# Shaping a minibinder for ribonuclease VapC

An arginine near the end of a helix stands out in this site on VapC, a bacterial ribonuclease, offering a partner both a charged tip and a greasy stem. The starting design was an 85-residue minibinder. All structures and outcomes here came from prediction, so real binding may differ.

Target sequence: MIVVDTSVWIDVLNGTPAPQAQRCVELIRSGEPVALTDVILTEVLQGLRSDREAALVERHLRAFPILRLQDLDDFVLSARLYRAARRAGVTIRKTLDCLIAAPCVRTGAPLLHADEDFDRLASCTPLRIWTG

Starting binder: SEELKREMKKVKESLREAVAKGFSAPIIMFLVYVYFQELKNLAEKGFKEVAELFKELYKEIKEKVDLSEEQKEVFKEMIEELEEE

Predicted complex (target, then binder):
Amino acid sequence: MIVVDTSVWIDVLNGTPAPQAQRCVELIRSGEPVALTDVILTEVLQGLRSDREAALVERHLRAFPILRLQDLDDFVLSARLYRAARRAGVTIRKTLDCLIAAPCVRTGAPLLHADEDFDRLASCTPLRIWTG
Amino acid sequence: SEELKREMKKVKESLREAVAKGFSAPIIMFLVYVYFQELKNLAEKGFKEVAELFKELYKEIKEKVDLSEEQKEVFKEMIEELEEE
């Protein structure tokens, strides 16, 4: 299972020929289990221009498994990831990044992303980055 | 254009392969939607050719994939958008 982050999904859904978007489509075409998280779903949908478009994109994204923040334990894990980054001198610019990372760390699923903040987070946590 | 024709051929082959592999209707519709966006972005003038491709694909897909009535309507709306532009 490979979790695909928000900016990659946006590029895929917009038909943008970005490298990580192409990799995502290739994974889907090859039958690899591609997923997203509940927080990622929110981030994709909140950026859309209309309720009609948001409903359509939601239906399309529901074709894939959606990992959920589970109980309070995943929230506590997210805070631990943030604190581990801070101890390592890594600045986390978006608080949601650790909420995205927590289900990935819990399940061992690697993250496909286009945001170097996740590379920095992975350098000091158990977060795995999908590279191919 | 040459680039558009090349990409349309890749899209056709990719969707036929996904159908032959037995991907679910939601995955097929996701790929259709993504390819529609990609070709629309590329086809600044060639919307008629892209519309004809998606009409051909719709006929093939609906015969082989159990699309819901809502999925069929979404597919038809994409085709109609191309024809209006």

That arginine, target R29, met binder S14, E17, K21 and F23. The binder's second helix crossed a neighboring hydrophobic patch, setting F30 among target W9, V12, L13, I28, H60 and F64. From the fourth helix, binder E70 and E77 formed salt bridges with target R59 and R52.

## The central helix and its flanks

Here V34→L/E70→T sharply lowered predicted binding. Binder V34 had rested against target V12, and E70 had paired with target R59, but the mutant could not be placed reliably. Leucine is bulkier than valine and threonine has no charge, so crowding or a lost salt bridge could have been responsible.

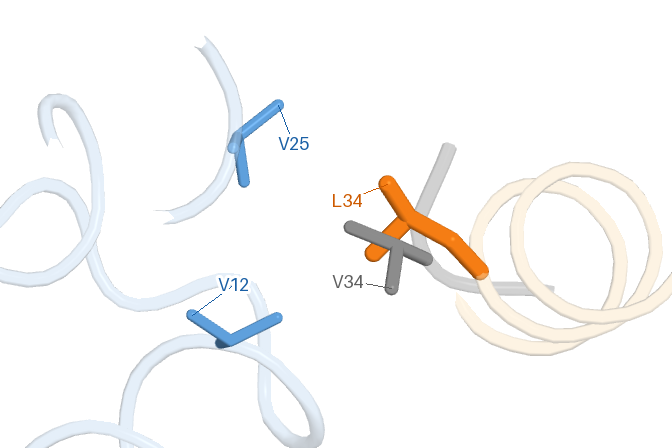
Binder V34→L near target V12 and V25, with the old side chain gray, the new one orange and target residues blue. Each close-up shows one of several predicted models, with close polar atoms joined by dashes; a bond that most other predictions lack is treated as absent in the text.

Carrying L31→F/Q37→I/E70→Q, the binder was predicted to attach far less firmly. Its L31, Q37 and E70 had met target I28, N14 and R59 respectively, and no dependable arrangement emerged without them. The replacements added bulk, removed an amide and neutralized a charge, effects that could not be separated.

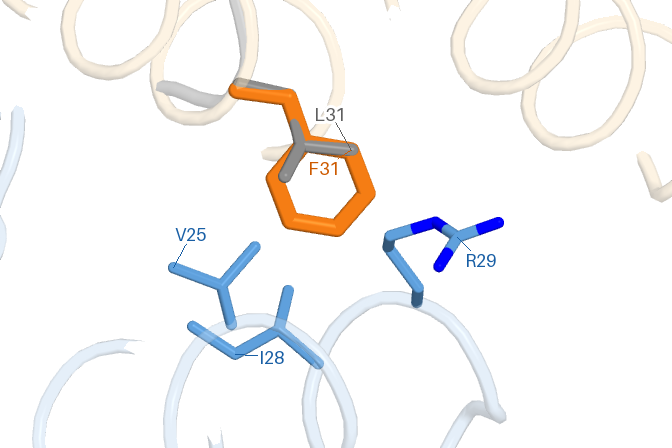
Binder L31→F, laid onto the earlier pose, beside target V25, I28 and R29.

The binder with S14→E/F30→Y/Q37→M greatly underperformed the running best in the prediction. Binder S14 had hydrogen-bonded to target R29, F30 had filled the hydrophobic patch, and Q37 had leaned on target N14. The mutant's placement was uncertain. Burying a tyrosine hydroxyl without a partner may have been costly, although that replacement was never tested alone.

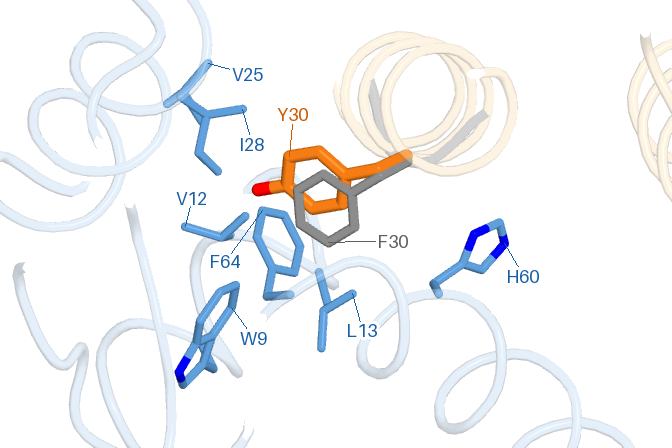
Binder F30→Y, laid onto the earlier pose, among target W9, V12, L13, I28, H60 and F64.

Given Y33→R/K76→E, the mutant was expected to surpass the running best in binding, and both replacements were carried forward. Binder Y33 had lain against target L13, L56 and H60. Arginine kept the H60 contact and hydrogen-bonded to the L13 backbone, as its long stem and polar tip allow. Binder Q37 also reached target G15, while binder V74 drew away from target L56. Position 76 had no steady target contact either way, but an indirect contribution remained possible.

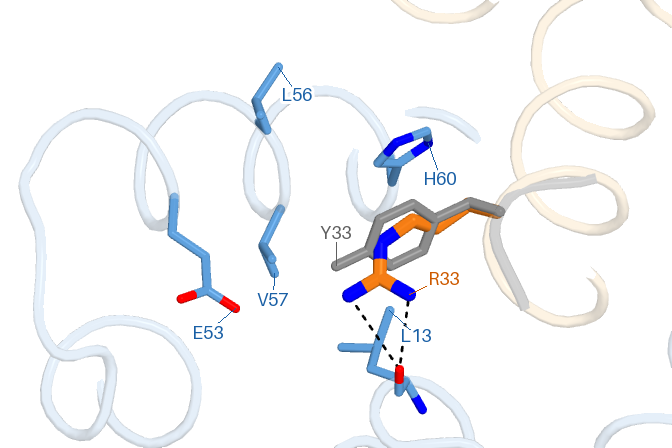
Binder Y33→R beside target L13, L56 and H60.

## The loop and the surface around target I28

In this binder, F23→S/P26→F greatly reduced modelled binding. Binder F23 had covered target R29 and G31, whereas serine made no lasting contact. The new F26 still met target A63, but binder K21, I27 and L31 lost contacts with target R29, A63 and I28 respectively. Removing the loop's ring and a rigid proline may have unsettled this whole edge.

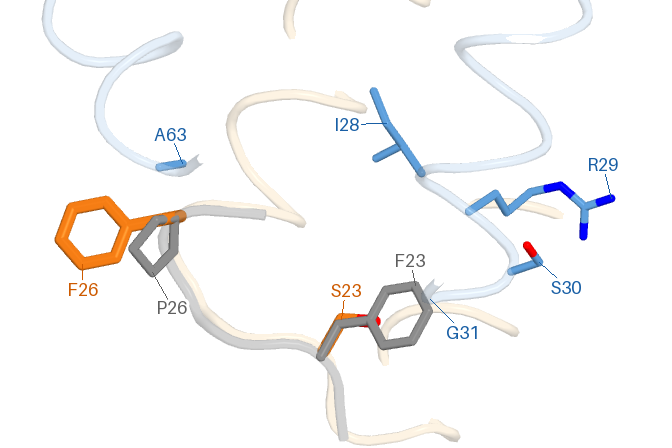
Binder F23→S/P26→F near target R29, G31 and A63.

Here L31→I/Y35→Q lowered computed binding steeply. Isoleucine preserved the contact with target I28. Binder Y35 had only grazed target V25 and R29, and glutamine still brushed R29, but binder E17 lost its salt bridge to that arginine. These modest changes did not fully explain so large a drop.

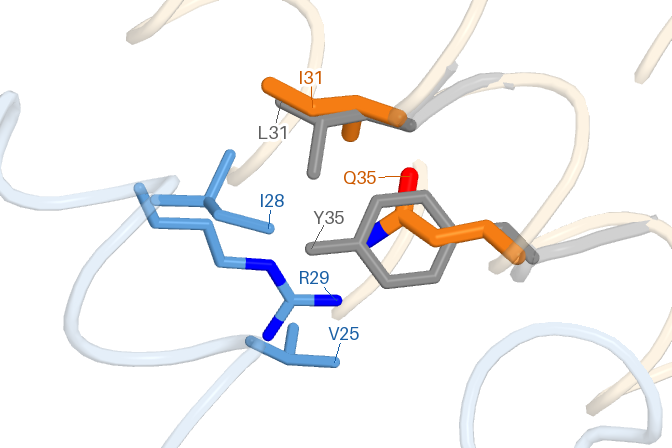
Binder L31→I/Y35→Q beside target V25, I28 and R29.

## The polar rim

Carrying N41→D/V74→L/E77→K, the binder was expected to hold on much less firmly. Binder N41 had hydrogen-bonded to the backbone of target N14 and G15, V74 had skimmed the surface, and E77 had paired with target R52. No trustworthy complex emerged. Aspartate lacks asparagine's hydrogen-bond donor and lysine would repel arginine, so either could have contributed.

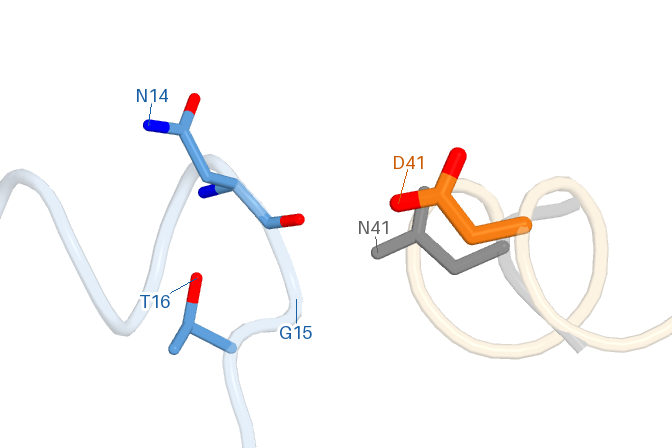
Binder N41→D, laid onto the earlier pose, near target N14, G15 and T16.

The binder with A18→V/E70→D was predicted to outbind the running best and took its place. Binder A18 had made no steady contact, while the larger valine reached target R29, plausibly along its stem. The shorter aspartate retained the salt bridge to target R59, and binder K21 lost its hydrogen bond to the target R29 backbone. Added packing may have helped, but neither replacement was isolated.

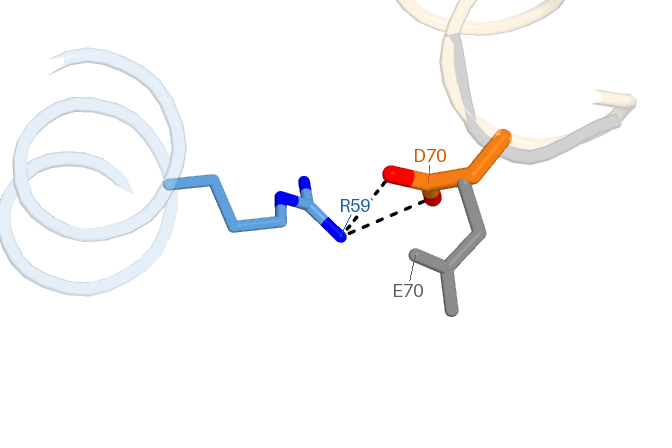
Binder E70→D opposite target R59.

Given S14→W/N41→T/E77→W, the mutant was expected to fall far short of the running best. The tryptophans only brushed target R29 and R52, where there had been a hydrogen bond and a salt bridge, and threonine lost the bonds to the target backbone. Binder Y35 gained a hydrogen bond and packing with target R29, but binder E17 and V18 let go of it, and binder V34 left target V12. Bulk appeared to be a poor substitute for matched polar groups.

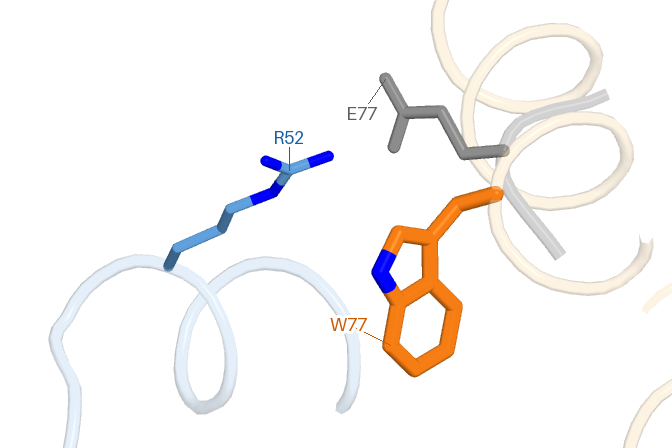
Binder E77→W opposite target R52.

## The edges of the hydrophobic patch

In this binder, S14→Q/I27→N strongly reduced predicted binding. Binder I27 had nestled against target A63 and F64, which the polar asparagine scarcely reached. Glutamine lay against target R29 without serine's hydrogen bond. Binder V18 lost that arginine, while binder V74 regained target L56. Weaker nonpolar packing at position 27 was a plausible cause, though not an isolated one.

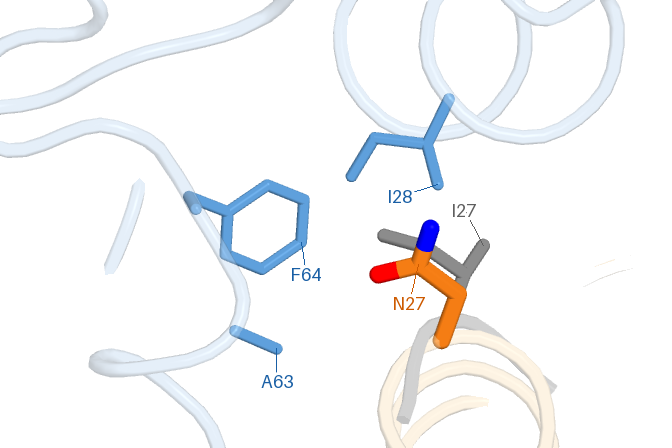
Binder I27→N near target I28, A63 and F64.

Here F23→K/P26→F lowered modelled binding. Lysine only skimmed target R29, S30 and G31, where the binder's ring had sat closely. Binder F26 took over proline's contact with target A63, and binder I27 again lost its own. Both mutants containing F26 also lacked F23, so the two effects stayed entangled.

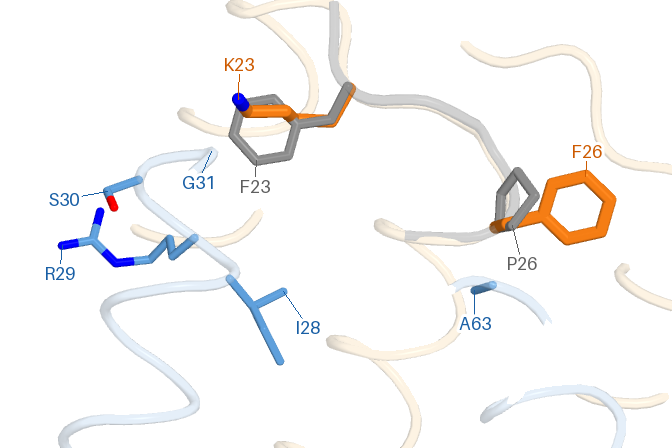
Binder F23→K/P26→F near target R29, S30, G31 and A63.

Carrying R33→A/Y35→V/E77→D, the binder was predicted to attach far more weakly, and its position on the target was unresolved. Binder R33 had engaged target L13 and H60, Y35 had grazed target V25 and R29, and E77 had paired with target R52. Every replacement shortened a side chain, so lost reach may have added up.

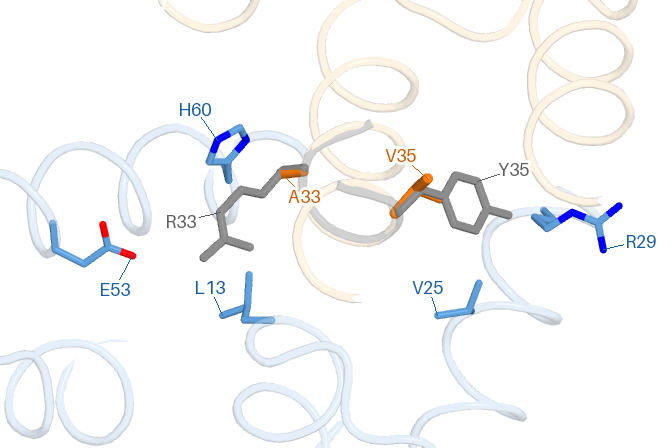
Binder R33→A/Y35→V, laid onto the earlier pose, near target L13, V25, R29 and H60.

## The target's arginines

The binder with S14→Q/E77→Q roughly matched the running best in predicted binding and was not kept. Binder Q14 traded a hydrogen bond for packing against target R29, and Q77 hydrogen-bonded to target R52 in place of a salt bridge. Binder E17 and D70 lost their salt bridges too, which suggested that these charge pairs were negotiable. The tolerance of Q14 here also cast more suspicion on I27→N in the earlier pairing.

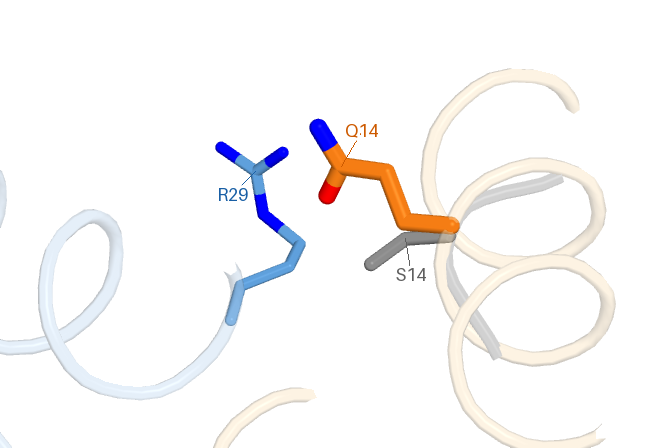
Binder S14→Q beside target R29.

## The loop and the central helix together

Given F23→Y/I27→L/V34→M, the mutant was expected to bind far worse than the running best. Binder F23 had covered target R29 and G31, I27 had met target A63 and F64, and V34 had touched target V12. The replacements were chemically conservative, so shape may have mattered, but there was no reliable complex to show how.

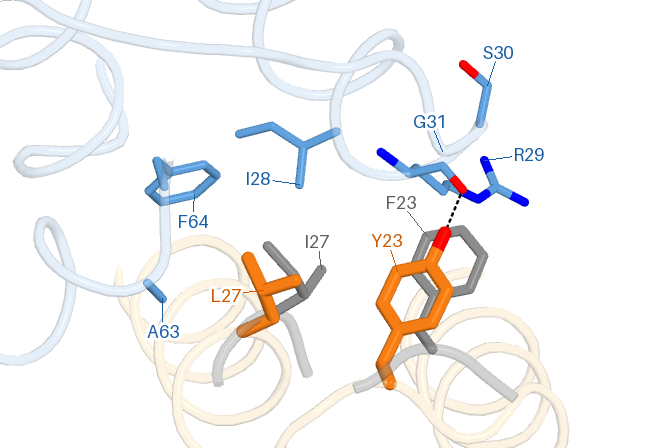
Binder F23→Y/I27→L near target R29, G31, A63 and F64.

In this binder, F23→E/R33→S reduced computed binding. Glutamate gave up the loop's contacts with target R29 and G31, despite being opposite in charge to the arginine. Serine still met target H60 but lost the hydrogen bond to the target L13 backbone. Either loss could have accounted for the decline.

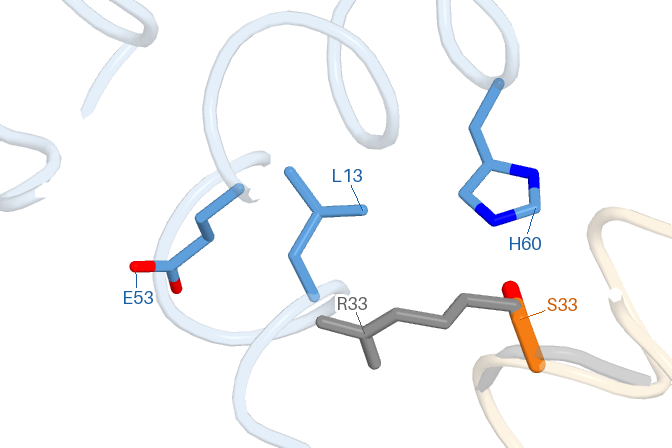
Binder R33→S near target L13, E53 and H60.

Here F23→Y/F30→L/V34→W kept predicted binding about steady, and the running best stayed unchanged. Binder Y23 remained against target R29 and added hydrogen bonds to the backbone of target I28, R29 and G31. The smaller L30 lost target W9 and I28, while W34 spread beyond target V12 to G15, T16, A21, Q22 and V25. Binder P26 gained contacts with target R59 and H60, and binder R33 shifted its packing from H60 to target L13. Binder Q37 and E38 lost target N14 and G15 respectively. Gains and losses apparently balanced.

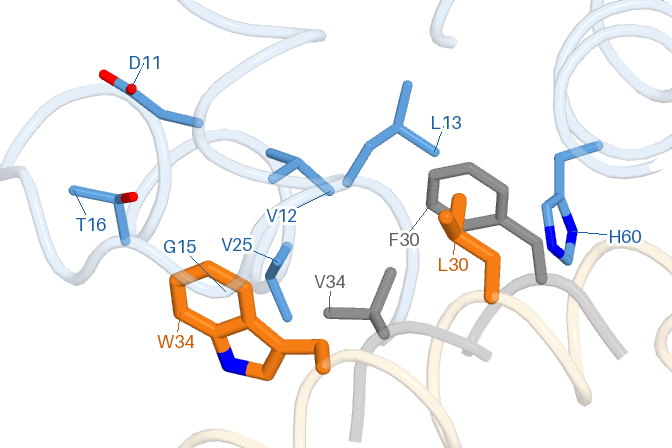
Binder F30→L/V34→W among target V12, L13, G15, T16, V25 and H60.

Carrying R33→Y/D70→E/E84→S, the binder was predicted to attach more firmly and became the running best. Tyrosine gave up the backbone hydrogen bond and laid its ring against target L13 and H60. The longer glutamate packed along target R59 while keeping the salt bridge. Binder V74 regained target L56, binder Q37 lost target G15, and position 84 had no steady contact before or after. Closer packing may have helped, but the replacements' shares were unknown.

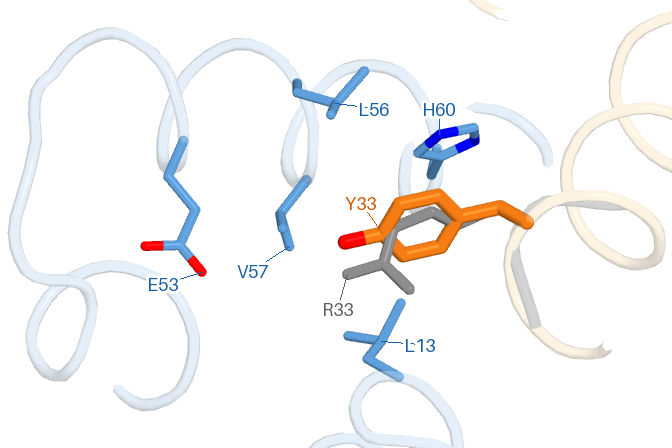
Binder R33→Y beside target L13, L56 and H60.

## The whole interface

That mutant was the best overall, with far better predicted binding than the start.

Final binder: SEELKREMKKVKESLREVVAKGFSAPIIMFLVYVYFQELKNLAEKGFKEVAELFKELYKEIKEKVDLSEEQKEVFEEMIEELESE

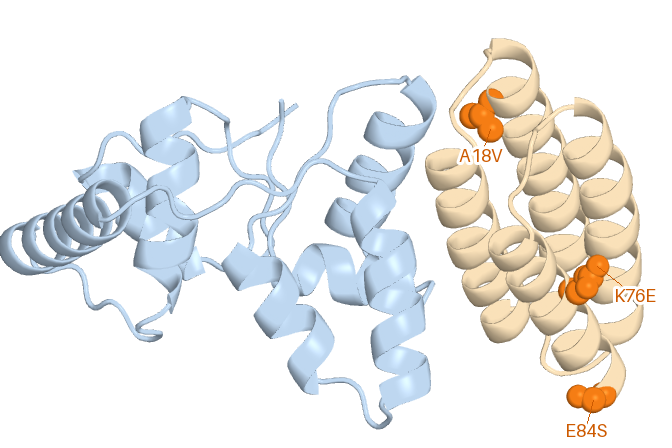
The final complex, with the target pale blue, the binder pale orange and side chains that differ from the start as orange spheres.

Because positions 33 and 70 had reverted, the net change was A18→V/K76→E/E84→S. None of these was a steady contact in the final model, although V18 had met target R29 earlier. The contacts therefore did not explain the gain, which may have involved helix packing or overall charge.

For this target, the predictions favored a nonpolar core of binder I27, F30, L31 and V34 over the patch around target V12, I28 and F64. Aromatic rings flanked it, with binder F23 against target R29 and binder Y33 against target L13 and H60, where arginine also served. Leucine at 30 was tolerated in company with Y23 and W34. Around the rim, the predictions favored compact S14 and acidic E17 near target R29, an amide at 41 for the target backbone, and acids at 70 and 77 facing target R59 and R52, though glutamine at 14 and 77 together was tolerated. Judging from combined replacements, they disfavored polar groups in the core, loss of the ring at 23, tryptophans at 14 and 77, and a positive charge facing target R52.